# Designing an antibody Fv against a bacterial DUF3081 protein

A lysine ringed by acidic antibody side chains is the most distinctive residue of this site on the target, a bacterial DUF3081 domain-containing protein. Beside it lie several histidines, two aromatic loop residues and a hydrophobic patch where helix meets strand. All structures and binding outcomes here are computed, not measured.

Target sequence: MQNELDGKLLLNVYSKVEKNGQSVTTNNGAGFTLDGLTVSQGFDGYEVYYASSKVQLTLGFHHKWHSDAQNEKDMDAFIELIKHINNNY

Starting design: VH: QVQLVQSGAEVKKPGSSVKVSCKASGGTFSDYDIHWVRQAPGQGLEWMGGIIRLFDKTDYNQRFKGRVTITADESTSTAYMELSSLRSEDTAVYYCARLVYEDPDGTVDDYWGQGTLVTVSS VL: DIVMTQTPLSLSVTPGQPASISCRSSQSLLYSDGDTYLHWYLQKPGQSPQLLIYFASNRFSGVPDRFSGSGSGTDFTLKISRVEAEDVGVYYCMQSVRPPITFGQGTKLEIK

Here is the predicted structure of the unmutated complex.
């Protein structure tokens, strides 16, 4: 699996979902949703959460992200969703 | 190899301010967090704050109650820590550091400056 | 804030003998990525701190294999299997799981 996600891409996408998406309530508090991607922040501001139907990803204080993707196909679909929003909004 | 070179020792009066510099060389300044850690004579290590590059955020230990300001100058690859309203208990060695960082390939880095002694006395 | 408590605060060891240092945290240092953000440093006399062990049990580059770290959650141990004269200094545990970053009080190791 190529490491095509970095923190800057993920934060840029967060901004685009916040600006162009709809407000929602998430398990982590207030968030935004756009094109099947839901984003939210942790209460202390050191974590950002990204959720699709199959994948949840955390971008954290330690400059690293981690996800619960079960397989490469699901992770690749998630990456394409991230790229789609980055490129089209 | 990354090196962090700090400014020289300073003697200050109570109530004044000190600004310590930390120049990075031999590496890429903009990619790593910079932290400030102090050590009073014969005492342990105390984190003061740091620059969190990913979030473009400067974070501070609340124990210092707004007396500390941490900045960076990208054009000179230099970080600064300014401590105001100095007290005698602020006498310490002040370190800048690139604390434990794991890059995507699993390589871990950790670098410390040589330390700057700041003495606060009347 | 996460409080880091080291024991003992001072240790005197005959060369060639083992040494063991304990560090306890007031909260778990396990992060959601599966890593434990507990690290060990040695500060030799007159020097800056230097990293020995990261993520509880990994030796940093150049650290001799006589140093080992273990533990999880809130209880951690640094062991030196055979102490040498170059090992003198103050050992610190540090957590970086969340700000403020905090250190233990330090353990001074001396040769007797």
């Amino acid at each position: 699996m190529q490491n095509e996600l970095d923190g800057k891409l993920l934060l840029n996408v967060y901004s685009k979902v916040e600006k162009n998406g709809q407000s929602v309530t998430t398990n982590n508090g207030a968030g935004f949703t756009l094109d099947g991607l839901t984003v939210s922040q942790g209460f202390d501001g050191y974590e950002v959460y990204y959720a699709s139907s199959k994948v949840q990803l955390t971008l954290g204080f330690h400059h690293k992200w981690h996800s619960d993707a079960q397989n490469e196909k699901d992770m690749d679909a998630f990456i394409e969703l991230i790229k789609h929003i980055n490129n089209n909004y | 190899q990354v090196q962090l070179v700090q400014s020289g020792a300073e003697v200050k009066k109570p109530g004044s301010s000190v600004k310590v510099s930390c120049k990075a060389s031999g590496g890429t300044f903009s990619d790593y967090d910079i932290h400030w850690v102090r050590q009073a004579p014969g005492q342990g290590l105390e984190w003061m704050g740091g620059i969190i590059r990913l979030f473009d955020k400067t974070d501070y230990n609340q124990r210092f109650k707004g007396r500390v300001t941490i900045t960076a100058d990208e054009s000179t690859s230099t970080a600064y820590m300014e401590l105001s309203s100095l007290r005698s208990e602020d006498t310490a060695v002040y370190y800048c550091a690139r604390l434990v960082y794991e890059d995507p390939d699993g390589t871990v880095d950790d670098y410390w400056g040589q330390g700057t002694l700041v003495t606060v006395s009347s | 804030d996460i409080v880091m408590t080291q024991t003992p605060l001072s240790l005197s060891v005959t060369p060639g003998q083992p040494a063991s240092i304990s560090c306890r945290s007031s909260q778990s240092l396990l992060y959601s990525d599966g890593d434990t953000y507990l690290h060990w440093y040695l500060q030799k006399p007159g020097q800056s701190p230097q990293l020995l062990i990261y993520f509880a049990s990994n030796r940093f580059s150049g650290v001799p294999d006589r140093f080992s770290g273990s533990g999880s959650g809130t209880d951690f141990t640094l062991k030196i299997s055979r102490v040498e004269a170059e090992d003198v200094g103050v050992y610190y545990c540090m957590q970086s799981v969340r700000p403020p970053i905090t250190f233990g009080q330090g353990t001074k190791l001396e040769i007797k």

Binder residues are marked VH or VL and numbered sequentially along each chain, not by an antibody scheme. At the start, the lysine, target K64, forms salt bridges with VH E102, VL D33 and VL D35, while CDR-H2 covers the hydrophobic patch around target L11 and L59. Each mutant is made from the incumbent, the best design so far.

1. Q: What do VL Y37R/S96R, in CDR-L1 and CDR-L3, do to the starting design? A: The mutant is predicted to bind far worse and is dropped. VL Y37 originally rests against target H62 and hydrogen-bonds to K64, while VL S96 makes a backbone hydrogen bond with target H62. No reliable pose emerges for the mutant. Placing arginines near a lysine may cause repulsion or crowding.

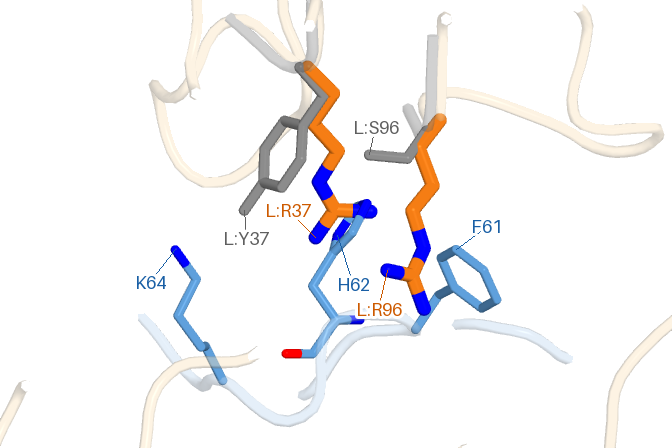
VL Y37R/S96R laid onto the earlier pose near target F61, H62 and K64, with old side chains gray, new ones orange and target residues blue. These views use one predicted model apiece and draw its polar contacts as dashes; some don't hold up in repeat predictions, and the text doesn't count them.

2. Q: How does VH L54I in CDR-H2 fare with VL S96M in CDR-L3? A: The modelled interaction gets stronger, and both substitutions enter the incumbent. VH I54 keeps leucine's contacts with target G7, L11, L59 and H63 and adds F61, while neighbouring VH F55 gains target L59 and F61. VL M96 retains the backbone bond to target H62. Isoleucine's earlier branch may fit the patch better, though either substitution could contribute.

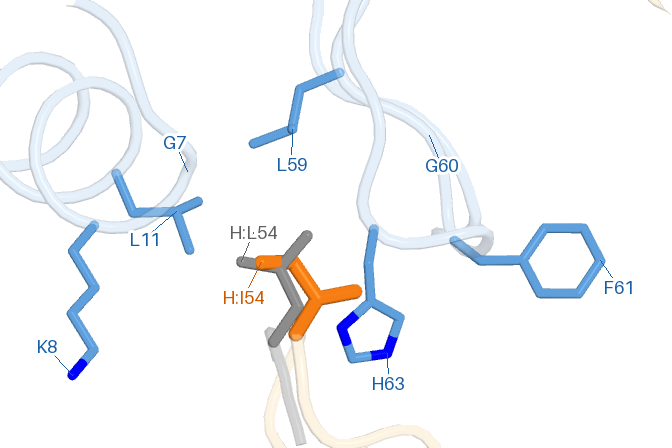
VH L54I among target G7, L11, L59, F61 and H63.

3. Q: What follows from VH F55L in CDR-H2 and VL D33S in CDR-L1? A: This is expected to be a weaker binder, so the incumbent stays. VH F55 spans target L11, Y46, E47, V48, L59, G60 and F61, whereas leucine holds only Y46. VL S33 still touches target H66 but gives up the K64 salt bridge, and VL Y37 loses its hydrogen bond to that lysine. A new bridge from VH D31 to target K8 apparently cannot compensate.

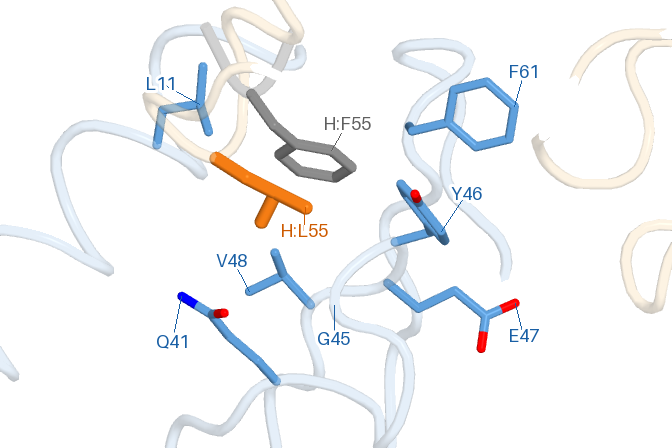
VH F55L beside target L11, Y46, V48 and F61.

4. Q: What about VH F55Y together with VL F55E, in CDR-L2? A: The pair is predicted to bind worse. VL E55 turns a glancing contact with target K64 into a salt bridge, but VL D33 loses its own. VH Y55 leaves the hydrophobic patch for target Q41 and G45 and hydrogen-bonds to the G42 backbone. Its hydroxyl may favor these more polar surroundings at the expense of packing.

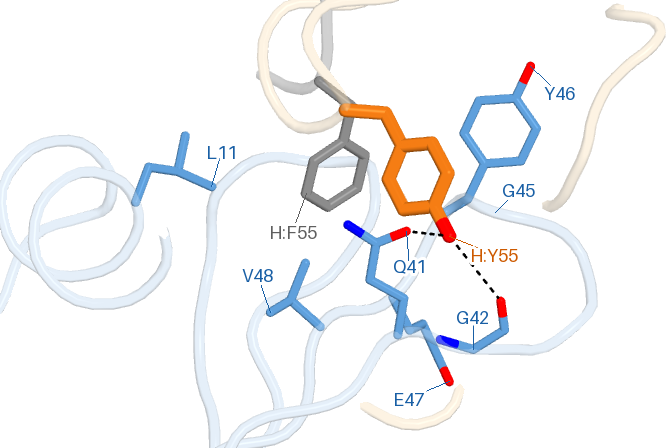
VH F55Y with target L11, Q41, G42, G45 and Y46.

5. Q: What happens when VH F55L accompanies VL P99V in CDR-L3? A: The modelled interaction gets weaker. Valine preserves proline's contacts with target Y46 and F61. VH L55 now lies against target Y14, Q41 and V48, and VH I54 loses target F61 and H63. In both mutants that carry it, VH L55 covers less of the patch, suggesting that a flat ring suits this surface.

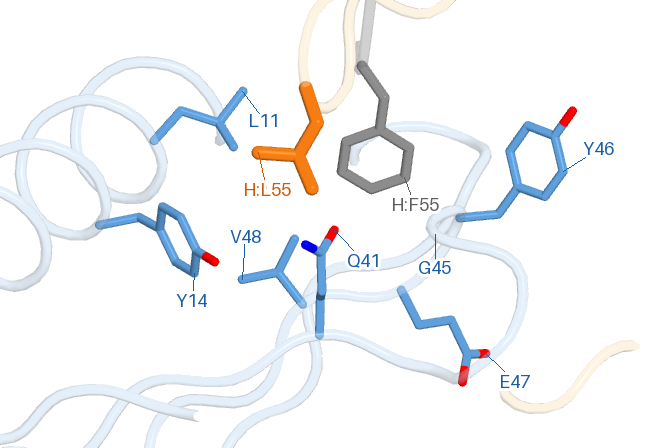
VH F55L near target Y14, Q41, Y46 and V48.

6. Q: How does VL Y31R/P99V, in CDR-L1 and CDR-L3, compare with the incumbent? A: It is expected to be a much weaker binder. VL Y31 hydrogen-bonds to target E47 and lies against E47 and H62, but the mutant cannot be placed with confidence. VL P99V is compatible with a pose in mutant 5, so suspicion falls on losing the tyrosine, even though arginine could in principle pair with glutamate.

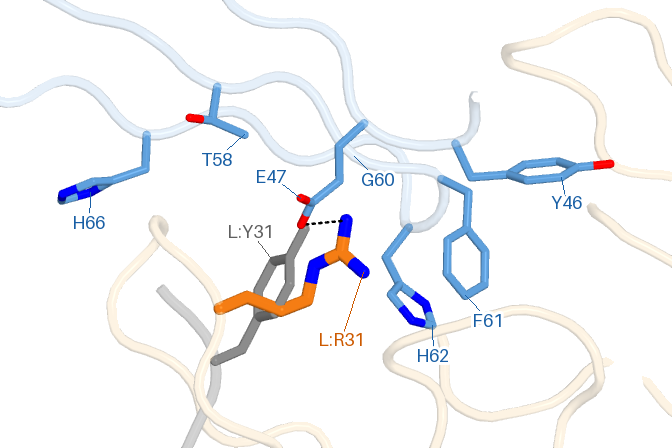
VL Y31R near target E47, F61, H62 and H66.

7. Q: What is the effect of VL S32Q/P99I, in the same two loops? A: Predicted binding is far worse. In the incumbent, VL S32 hydrogen-bonds to target H66, and VL P99 sits against target Y46 and F61. Both replacements are larger and might crowd the interface, but without a dependable pose their contacts are unknown.

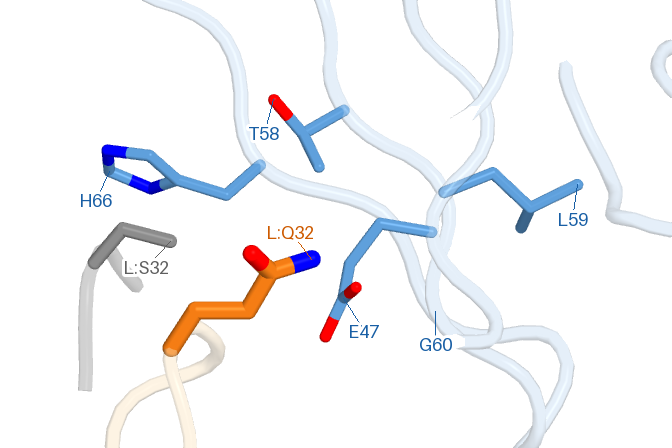
VL S32Q beside target E47, T58 and H66.

8. Q: Where does VH I54Y lead when joined by VL V97L in CDR-L3? A: The mutant is predicted to bind worse. VH Y54 keeps target L11, L59 and H63 but loses G7 and F61, and VH F55 slips off target L59 and F61. VL L97 makes a backbone hydrogen bond with target H62, which valine only grazes. The lost hydrophobic packing plausibly outweighs that gain.

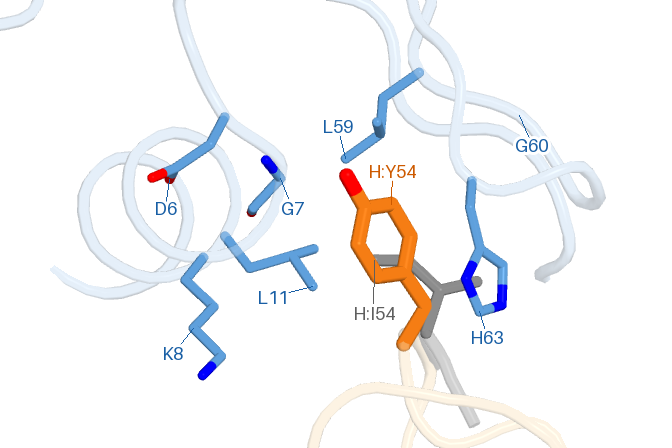
VH I54Y among target G7, L11, L59 and H63.

9. Q: What comes of VH Y101H in CDR-H3 with VL Y31I in CDR-L1? A: The modelled interaction becomes much weaker. VH Y101 lies against target H63, and VL Y31 engages target E47 and H62, yet neither replacement holds a lasting contact. The salt bridge from VL D33 to target K64 also disappears. Tyrosine rings seem well suited to these histidines, although the two losses cannot be weighed separately.

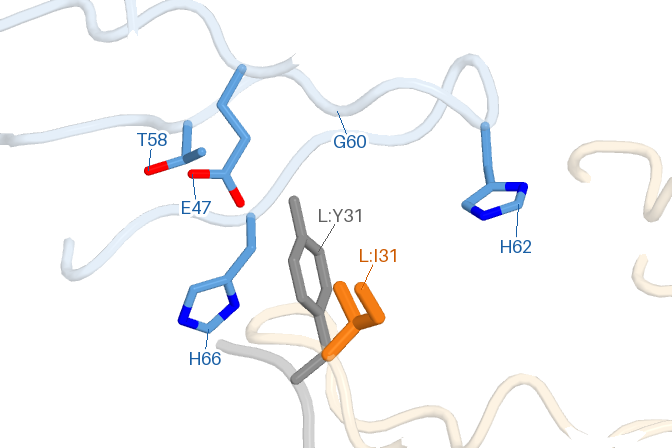
VL Y31I near target E47, H62 and H66.

10. Q: How do VH F55K and VL Y37E affect binding? A: The result is expected to be a weaker binder. VL E37 stays against target H62, adds a hydrogen bond to it and forms a salt bridge with K64. VH K55, however, abandons phenylalanine's broad footprint and merely brushes target G45. A charged side chain is probably too costly to bury in the hydrophobic patch.

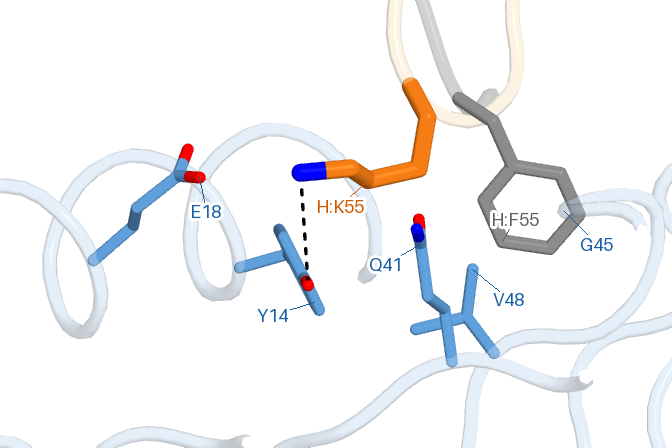
VH F55K, with the old binder laid onto the new pose, near target Y14, Q41, G45 and V48.

11. Q: What does VH R53T/T58I, within CDR-H2, do? A: It is predicted to bind far better and becomes the incumbent. VH position 53 only skims target H63 before and after, and VH position 58 has no stable contact in either form, so direct contacts do not explain the gain. Nearby VH I52 picks up target Y46 and F61, while VL Y31 loses its packing against target E47. One or both β-branched replacements may reshape or steady the loop.

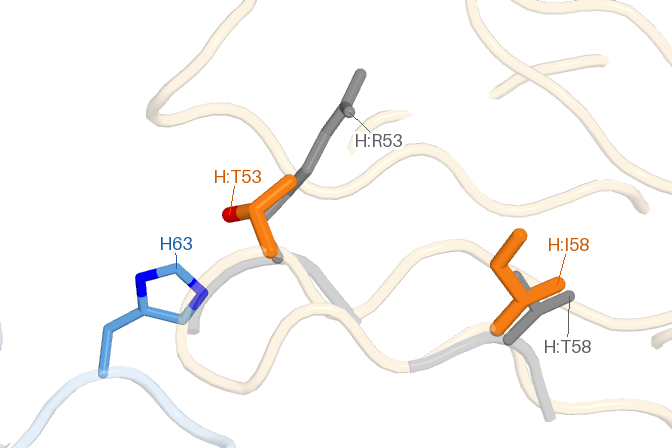
VH R53T/T58I with target H63.

12. Q: How does VH I54K/F55Y, in the same loop, turn out? A: This mutant is expected to be a far weaker binder. In the incumbent, VH I54 touches target L59, F61 and H63, with VH F55 spread across the adjoining surface. The mutant has no trustworthy pose, but a charge and a hydroxyl are likely to be poor partners for this largely nonpolar area.

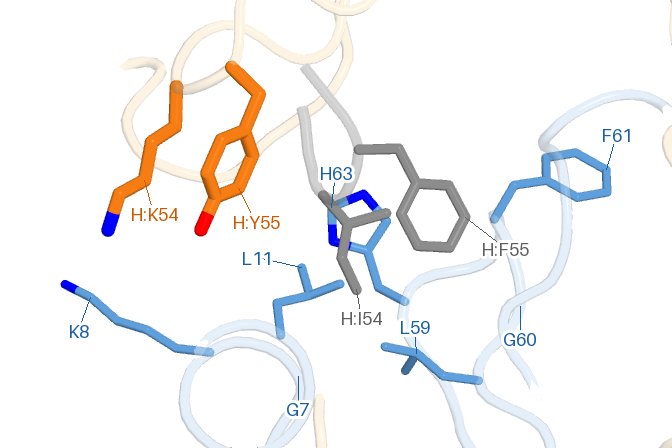
VH I54K/F55Y laid onto the earlier pose near target L11, L59, F61 and H63.

13. Q: What results from VL F55W/M96Q, in CDR-L2 and CDR-L3? A: The modelled interaction weakens. Tryptophan, like phenylalanine, scarcely reaches target K64, and glutamine keeps methionine's backbone hydrogen bond with target H62. VL Y31 even regains its packing against target E47. The contacts leave this decline unexplained.

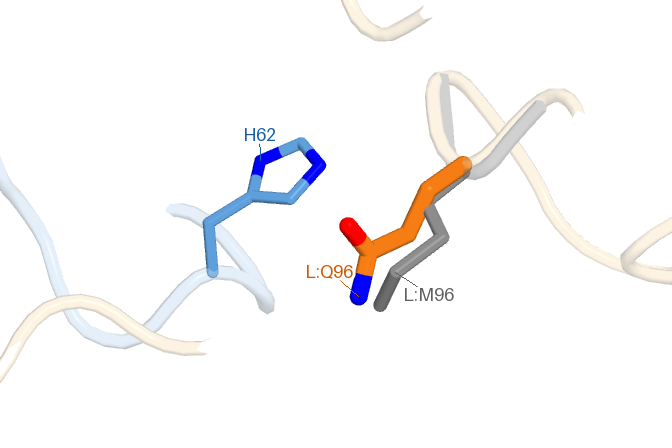
VL M96Q beside target H62.

14. Q: What if VH I54L is combined with VH T107E in CDR-H3? A: The combination is predicted to bind far worse. Neither residue at VH position 107 makes a persistent contact. The restored leucine reaches target G7 and L11 but loses F61. VH F55 also loses target F61, and VH I52 loses target Y46. Contact with the helix appears to be a poor exchange for contact with these aromatic residues.

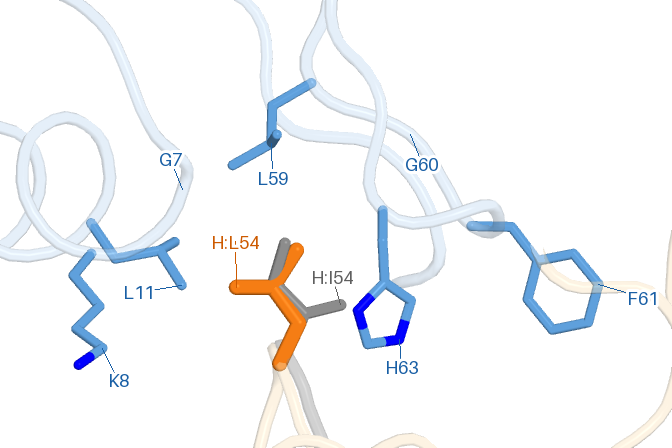
VH I54L among target G7, L11, L59, F61 and H63.

15. Q: And if VH I54L comes with VL R98E in CDR-L3? A: A much weaker binder is again expected. VL R98 forms a salt bridge with target D44 in the incumbent, whereas glutamate, now of like charge, finds no steady partner. CDR-H2 loses the same contacts with target F61 and Y46 as in mutant 14. The repetition implicates leucine, although neither mutant tests it alone.

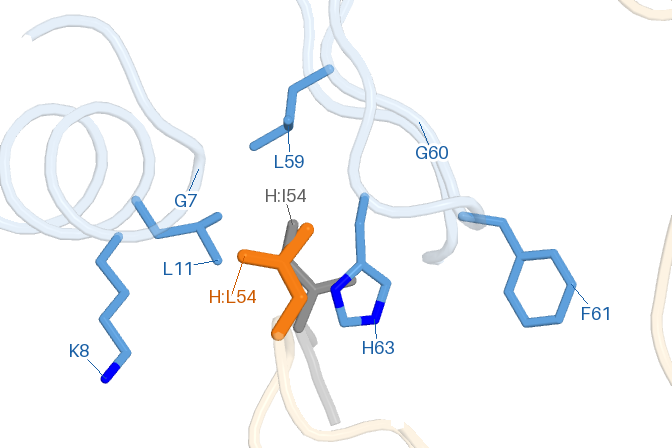
VH I54L beside target G7, L11, L59, F61 and H63.

16. Q: How does VH I54Y fare alongside VL Y37N? A: The modelled interaction gets far weaker, and the incumbent stands. The substitutions remove the isoleucine lying against target L59, F61 and H63 and the tyrosine engaging target H62 and K64. No convincing pose is found. Tyrosine may be too bulky for the first position, and asparagine too short for the second.

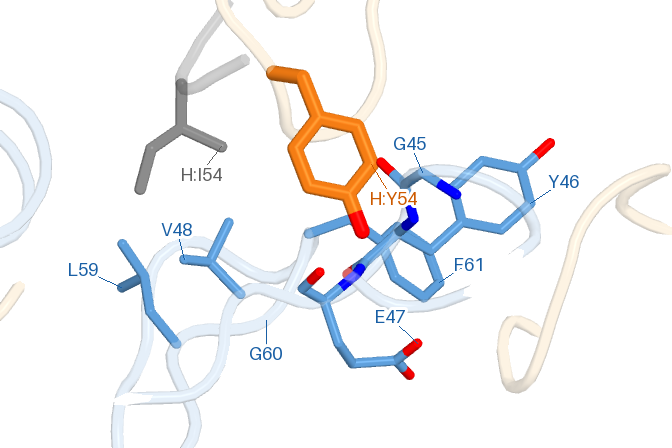
VH I54Y laid onto the earlier pose near target Y46, V48, L59 and F61.

The best design overall is mutant 11, carrying VH R53T/L54I/T58I and VL S96M. It is predicted to bind far better than the start, with moderate confidence in its modelled interface.

Final design: VH: QVQLVQSGAEVKKPGSSVKVSCKASGGTFSDYDIHWVRQAPGQGLEWMGGIITIFDKIDYNQRFKGRVTITADESTSTAYMELSSLRSEDTAVYYCARLVYEDPDGTVDDYWGQGTLVTVSS VL: DIVMTQTPLSLSVTPGQPASISCRSSQSLLYSDGDTYLHWYLQKPGQSPQLLIYFASNRFSGVPDRFSGSGSGTDFTLKISRVEAEDVGVYYCMQMVRPPITFGQGTKLEIK

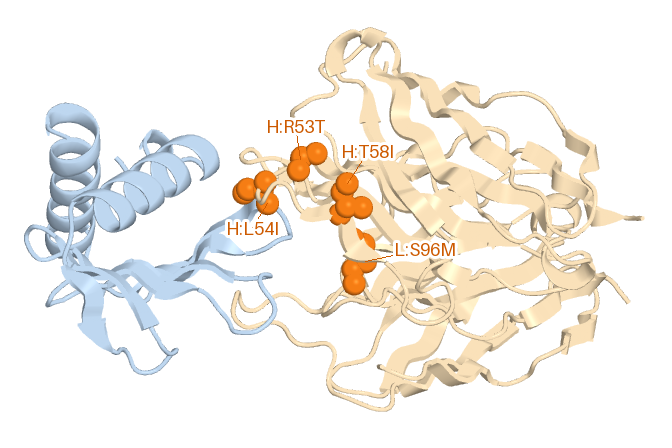
The whole final complex, with the target pale blue, the binder pale orange and side chains that differ from the start as orange spheres.

The predictions favor a binder that packs closely around target Y46 and F61 and the adjoining L11 and L59. That means isoleucine at VH 52 and 54 and phenylalanine at VH 55, supported by VL P99 and a hydrogen bond from VH D59 to target Y46. VH T53 and I58 are favored as a pair despite hardly touching the target.

Around the target's histidines, the favored design keeps tyrosines at VH 101, VL 31 and VL 37, with hydrogen bonds from VH D33 to target H63, VL S32 to target H66 and, through the backbone, VL M96 to target H62. Acidic VH E102, VL D33 and VL D35 surround target K64, and basic VL R98 meets target D44.

Because substitutions come in pairs, the warnings are inferences. The predictions argue against leucine, tyrosine or lysine at VH 54 or 55, against replacing the interface tyrosines, and against giving up CDR-H2 packing in exchange for another salt bridge.